An arginine in a loop, just past the end of a strand, is the most distinctive residue of this site. It belongs to the target, an Sm domain-containing protein from the TACK group, and the starting design is an 88-residue minibinder. All structures and outcomes here are computed, and no experiment backs them.

Target: MPSEPLKLLFRSVNKTIIVKLKDGSEYMGRLIKCDPTMNLTMTDTQELNNNGDIKTKFGKVLIRGNNILYIKTDL

Starting design: MKEEKIINLIISYKTKDGEKEETFQIPLEELKKGKVTYKYLLKNFKKNPKLKPGGINVAIIVDADTLKEAEKEINEMLKKLIELYKNQ

Structure prediction before any mutation:
Amino acid sequence: MPSEPLKLLFRSVNKTIIVKLKDGSEYMGRLIKCDPTMNLTMTDTQELNNNGDIKTKFGKVLIRGNNILYIKTDL
Amino acid sequence: MKEEKIINLIISYKTKDGEKEETFQIPLEELKKGKVTYKYLLKNFKKNPKLKPGGINVAIIVDADTLKEAEKEINEMLKKLIELYKNQ
Repeated sequence: MPSEPLKLLFRSVNKTIIVKLKDGSEYMGRLIKCDPTMNLTMTDTQELNNNGDIKTKFGKVLIRGNNILYIKTDL
Repeated sequence: MKEEKIINLIISYKTKDGEKEETFQIPLEELKKGKVTYKYLLKNFKKNPKLKPGGINVAIIVDADTLKEAEKEINEMLKKLIELYKNQ
């Protein structure tokens, strides 16, 4: 049975999310896949700098779940 | 379309032993063949070329305890990327 945070994440598929990584980097884009270990596949994704401006644009970003500090799904 | 789609693949990994970001240019059709691992990239493609203008930027981001674990994680994420493009 998936945990409550995993259920919230699965409900966010096809929605825009913001992912903050442990190294301080931040990515905003559309979640297209996730799995029980919280590996994320995002599309149309932007890396944000410290003031919220776009640093880099990506077609796809794949993030291993152990990098994740938090995910914002209620944008 | 006669133009080959190019992936600008950016692999970022951070471990207690080191931190690296490495870029490869790989044709989408070659990625879809399913033989691409981290070692395959190192053997067959130039490391850290300038990004191809018009290419598709794809990032794989892992954090592991060691470089050996990072390679394992990169390979797992490469498999997921391959499946993603095969199922497009």

The arginine is the target's R64. The binder's third strand, from N57 to D63, pairs with the target strand leading up to it, and the binder's third helix lies alongside, where E73 forms a salt bridge with R64. Each candidate carries one or two replacements and is compared with the parent, the best design so far. Both chains use similar numbers here, so target residues are marked as such.

## Candidate 1: V62L+L81W

V62L+L81W is disfavored by the calculation. In the parent, strand residue V62 rests against target R64 and helix residue L81 against target L62. The candidate has no reliable docked arrangement. Both side chains grow, so crowding is plausible, but either could be responsible.

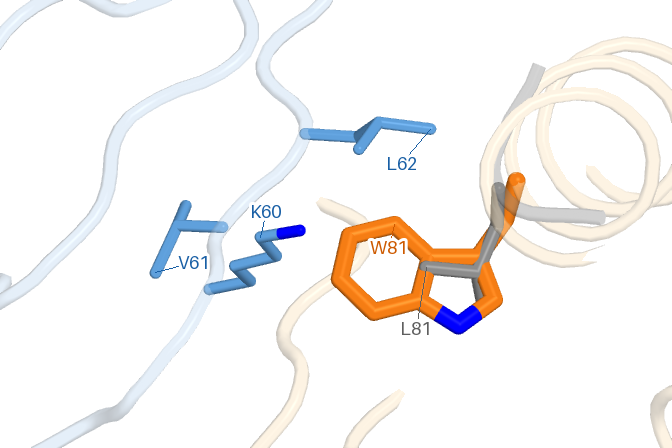
L81W beside target K60, V61 and L62, with the old side chain gray, the new one orange and the target's residues blue. The close-ups each come from a single predicted structure, whose polar contacts are dashed; some don't hold up in repeat predictions, and the text doesn't count them.

## Candidate 2: K14H+V62N

The predicted effect of K14H+V62N is negative. K14, on the first strand, only grazes target D23, while V62 meets target R64. No dependable complex emerges. Asparagine is less suited to strands than valine, which may matter, though the histidine cannot be excluded.

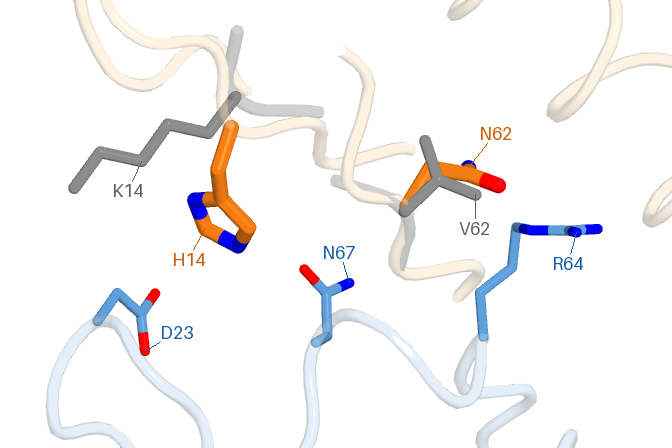
V62N and K14H with target D23, R64 and N67.

## Candidate 3: A64Q

A64Q brings a predicted loss. This loop alanine, just past the pairing strand, has no consistent target contact, yet glutamine leaves the binder's placement uncertain. The contacts offer no explanation.

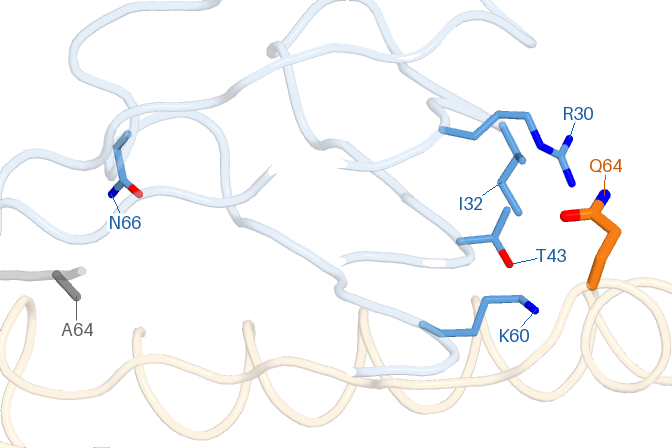
A64Q laid onto the parent's pose, with target R30, I32, T43, K60 and N66.

## Candidate 4: I10V+A59F

The calculation disfavors I10V+A59F. I10, on the first strand, just brushes target F58. A59 sits within the pairing strand, against target F58 and V61, and hydrogen-bonds through its backbone to target K60 and L62. The candidate cannot be placed with confidence, perhaps because a rigid ring fits poorly there.

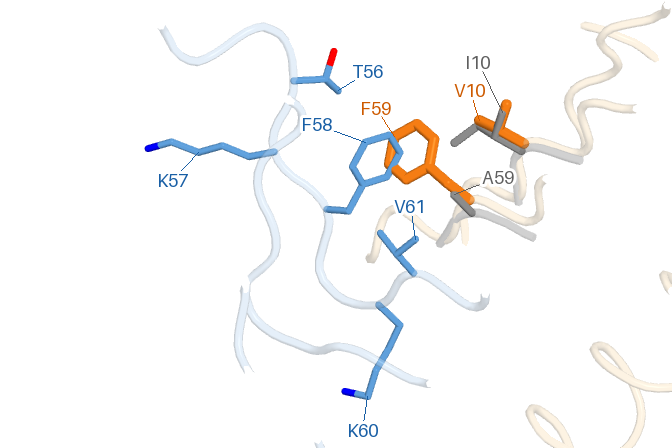
A59F and I10V laid onto the parent's pose, near target F58, K60 and V61.

## Candidate 5: F45N+D63E

With F45N+D63E, the predicted effect is neutral, and the parent stays. Loop position 45 makes no lasting target contact with either residue. Glutamate at 63 keeps the backbone hydrogen bond to target N66 but no longer lies against target N67. Elsewhere, L84 trades target I32 and K60 for T41.

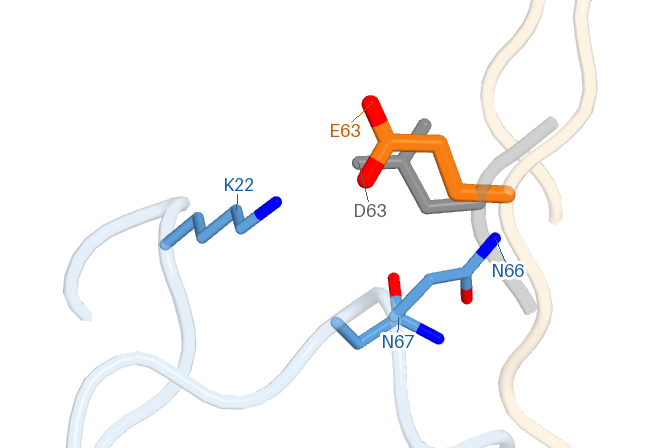
D63E with target K22, N66 and N67.

## Candidate 6: K80S

K80S is favored by the calculation and becomes the parent. The helix lysine forms a salt bridge with target D35 and leans on target N39, whereas serine merely grazes target L62. Why would giving up a salt bridge help? The target also has positive residues nearby, including K33 and R64, so a lysine may cost more than its bridge repays.

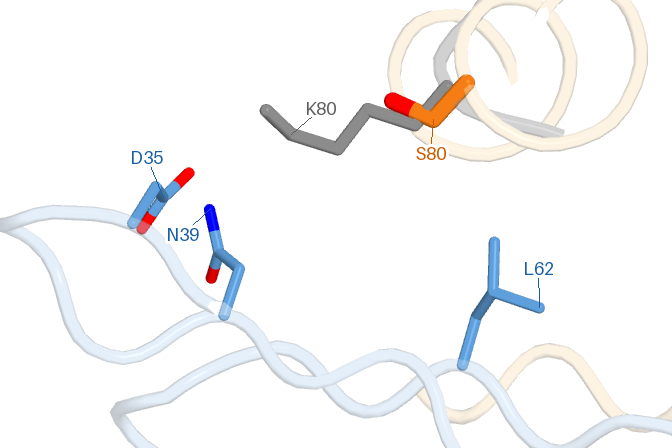
K80S with target D35, N39 and L62.

## Candidate 7: A59K+D63G

A59K+D63G gives a predicted gain and is carried forward. Lysine keeps alanine's backbone pairing and its contacts with target F58 and V61, and adds a hydrogen bond to target Y27. Its flexible carbon chain can lie along hydrophobic residues while its tip reaches a polar partner. Glycine at 63 makes backbone hydrogen bonds to both target N66 and N67, and helix residue E76 gains a salt bridge with target R64. The two replacements' contributions cannot be separated.

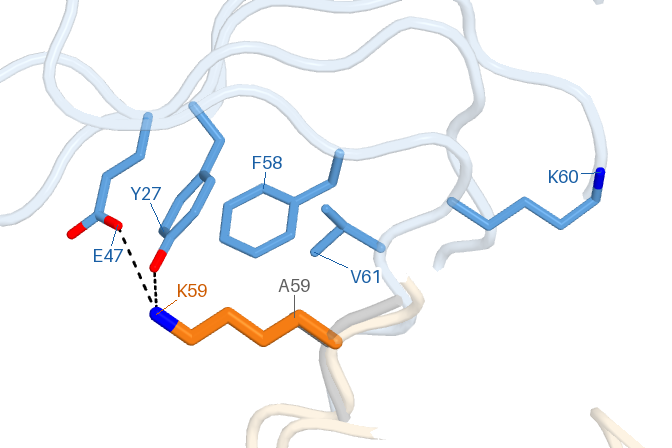
A59K among target Y27, E47, F58, K60 and V61.

## Candidate 8: K59I+I60M

K59I+I60M produces a large predicted loss, with no trustworthy pose. Isoleucine cannot make lysine's hydrogen bond to target Y27, and its branched shape may fit poorly. Neighboring I60 only skims target L62, but methionine there could also disturb the binder's own packing.

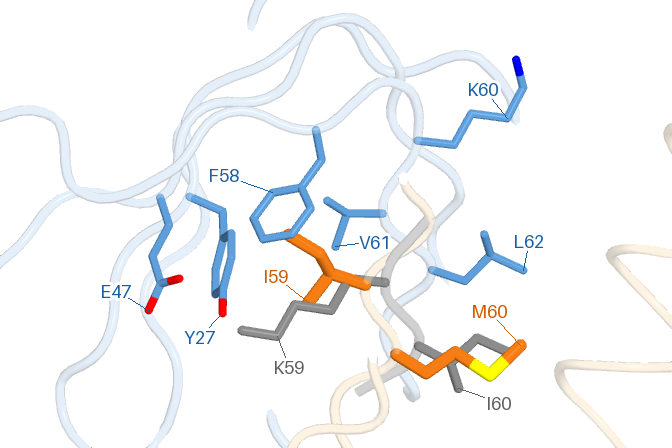
K59I and I60M laid onto the parent's pose, with target Y27, E47, F58, V61 and L62.

## Candidate 9: I61Q

For I61Q, the predicted effect is negative. This strand isoleucine nestles among target L21, Y27, V61 and I63. Glutamine keeps the strand pairing and the contacts with target L21 and I63, but loses the other two and a backbone hydrogen bond to target N67. L84 picks up target T41. A polar amide is probably a poor match for this hydrophobic patch.

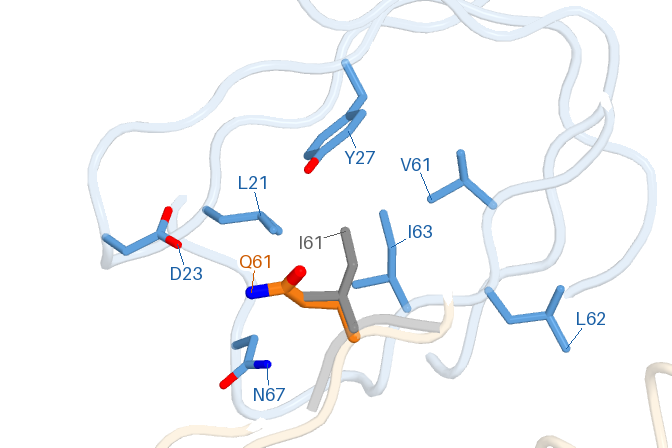
I61Q with target L21, Y27, V61, I63 and N67.

## Candidate 10: K14F

K14F is disfavored by the calculation. In the current parent, K14 forms a salt bridge with target D23. Phenylalanine still touches that aspartate but offers no charge, and I61 loses its backbone hydrogen bond to target N67. The acidic neighbor seems to prefer a positive partner.

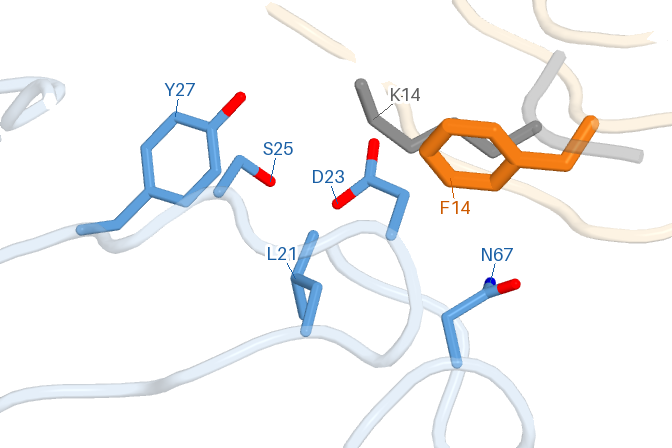
K14F with target L21, D23, S25, Y27 and N67.

## Candidate 11: M77V+S80E

M77V+S80E yields a predicted gain and becomes the parent. On the helix, valine keeps methionine's contacts with target L62 and R64 but no longer reaches target I63. Glutamate at 80 forms a salt bridge with target K33, consistent with this spot suiting a negative charge, though valine may share the credit. I61 now touches target N67 without the hydrogen bond, and E73 packs less against target R64.

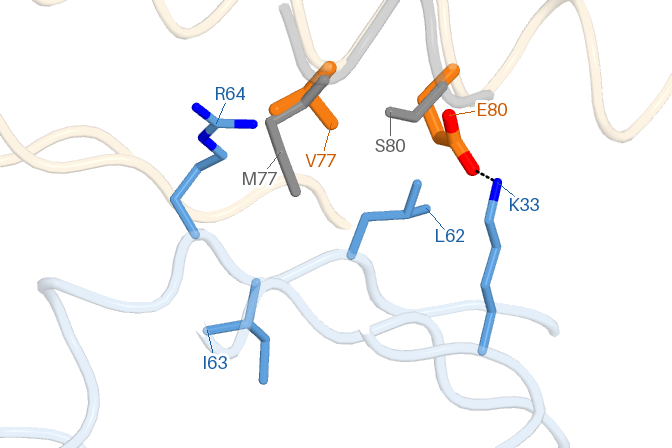
M77V and S80E with target K33, L62, I63 and R64.

## Candidate 12: K59P+L84I

The calculation strongly disfavors K59P+L84I, and finds no convincing complex. In the parent, K59 pairs with the target strand and helix residue L84 rests on target K60. Proline lacks the backbone NH that pairing needs, making it the likelier cause, although it is not tested alone.

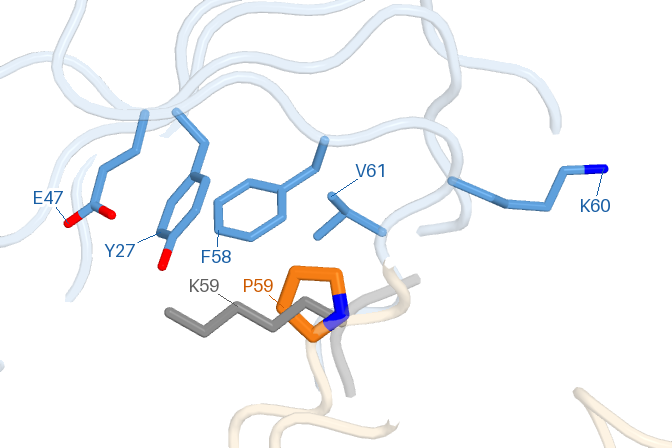
K59P with target Y27, E47, F58, K60 and V61.

## Candidate 13: N57P+E80K

The predicted effect of N57P+E80K is strongly negative. At the start of the pairing strand, proline keeps contact with target F58 and the backbone bond to target G59, but loses asparagine's hydrogen bonds to target K57 and K60. Lysine at 80 exchanges the bridge to target K33 for one to target D35. Y85 leaves target K60, while I60 settles against target L62. Frayed pairing and reversed charge may both contribute.

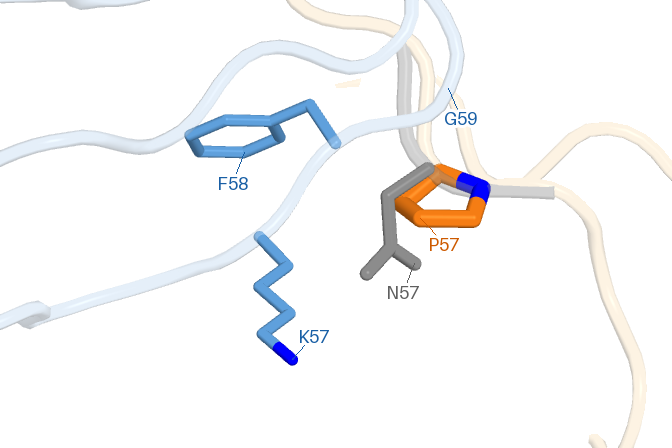
N57P with target K57, F58 and G59.

## Candidate 14: E80Q+L81F

E80Q+L81F leads to a large predicted loss. Uncharged glutamine gives up the salt bridge with target K33 and only grazes target R64. Phenylalanine presses on target L62 more than leucine does, yet I61 loses target N67 and Y85 loses target K60. The larger ring may displace the helix, compounding the missing charge.

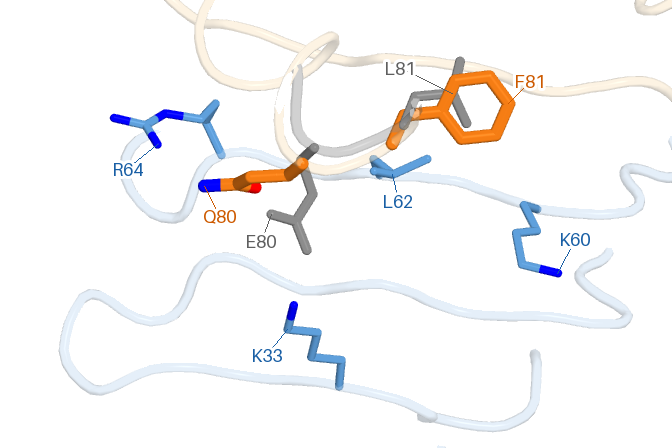
E80Q and L81F with target K33, K60, L62 and R64.

## Candidate 15: L81D

L81D is heavily disfavored by the calculation. Leucine has only slight contact with target L62, while aspartate lies against it and adds a salt bridge to target K33. Again I60 meets target L62 and Y85 loses target K60. The new bridge may not repay putting a charge in a hydrophobic setting, and leucine may also support the binder's own fold.

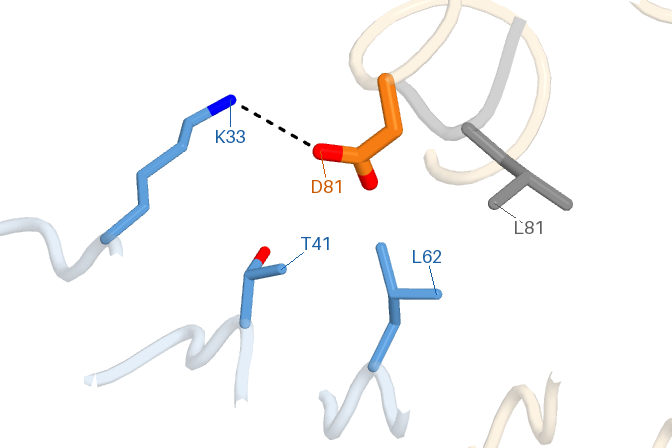
L81D with target K33, T41 and L62.

## Candidate 16: E19A+G63Q

The predicted effect of E19A+G63Q is positive, and both are carried forward. E19, on the second strand, sits close to the like-charged target D23, and alanine removes that likely repulsion without adding a contact. Glutamine at 63 keeps the backbone hydrogen bond to target N66, and I61 regains its bond to target N67. Either replacement could account for the gain.

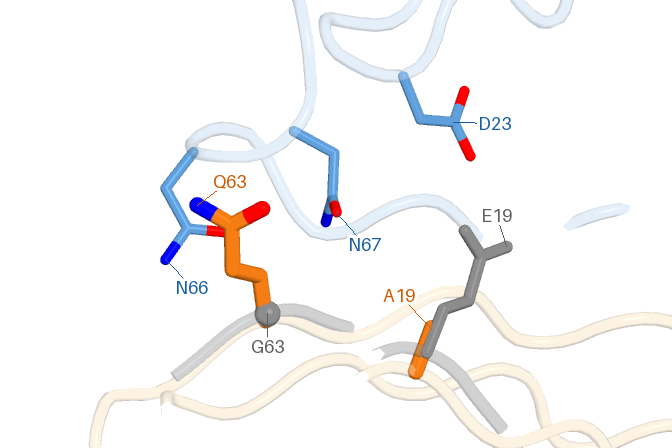
G63Q and E19A with target D23, N66 and N67.

## Candidate 17: N57I+K59Y

N57I+K59Y incurs a large predicted loss, and no credible pose remains. In the parent, N57 hydrogen-bonds to the backbone of target K57, while K59 bonds to target Y27 and now also forms a salt bridge with target E47. Isoleucine has no polar side chain and tyrosine has no positive charge, so both plausibly weaken this stretch.

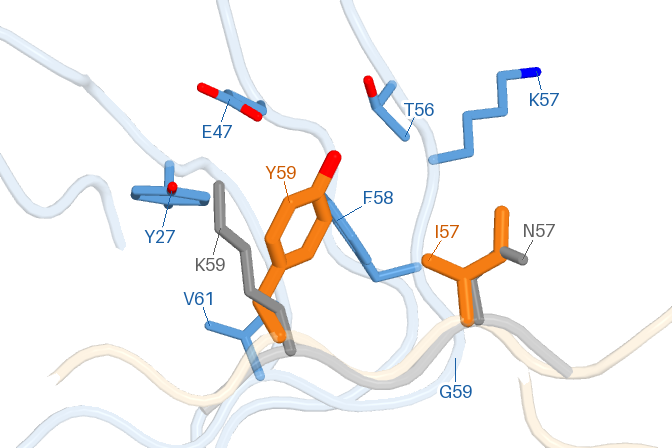
K59Y and N57I laid onto the parent's pose, with target Y27, E47, K57 and F58.

## What the target wants

The best design is candidate 16, which differs from the start by E19A+A59K+D63Q+M77V+K80E. It is strongly favored over the start by the calculation, and its interface is predicted with confidence.

Final design: MKEEKIINLIISYKTKDGAKEETFQIPLEELKKGKVTYKYLLKNFKKNPKLKPGGINVKIIVQADTLKEAEKEINEVLKELIELYKNQ

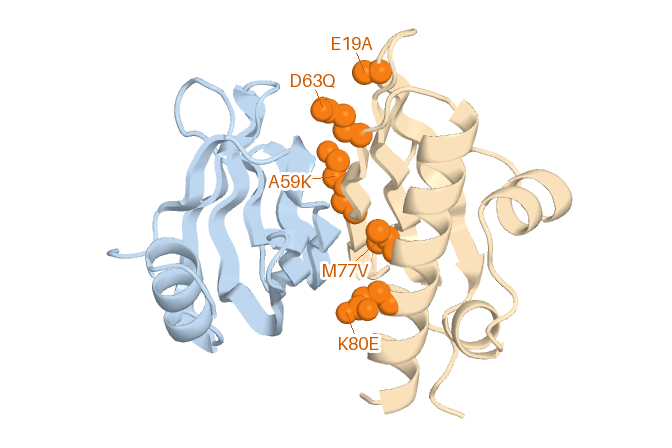
The whole final complex, with the target pale blue, the binder pale orange and side chains that differ from the start as orange spheres.

The predictions favor an intact backbone pairing between binder positions 57 to 61 and target G59 to R64. Along that strand, they favor asparagine at 57, lysine at 59 to reach target Y27 and E47, and hydrophobic isoleucine at 61 against target L21, Y27 and I63. Valine suits 62, beside target R64. Position 63 bonds to target N66 through its backbone and accepts several side chains.

On the helix, the predictions favor glutamates at 73 and 76 for target R64 and at 80 for target K33. V77 covers target L62, leucine is preferred at 81, and L84 and Y85 rest on target K60. Near target D23, they favor keeping lysine at 14 and perhaps removing the acid at 19.

The predictions argue against glutamine at 61 or 64, lysine at 80 and aspartate at 81. They also caution against proline in the pairing strand and aromatic rings at 59 or 81, though these appear only alongside other replacements. A new salt bridge does not guarantee a predicted gain, so judge each one together with its surroundings.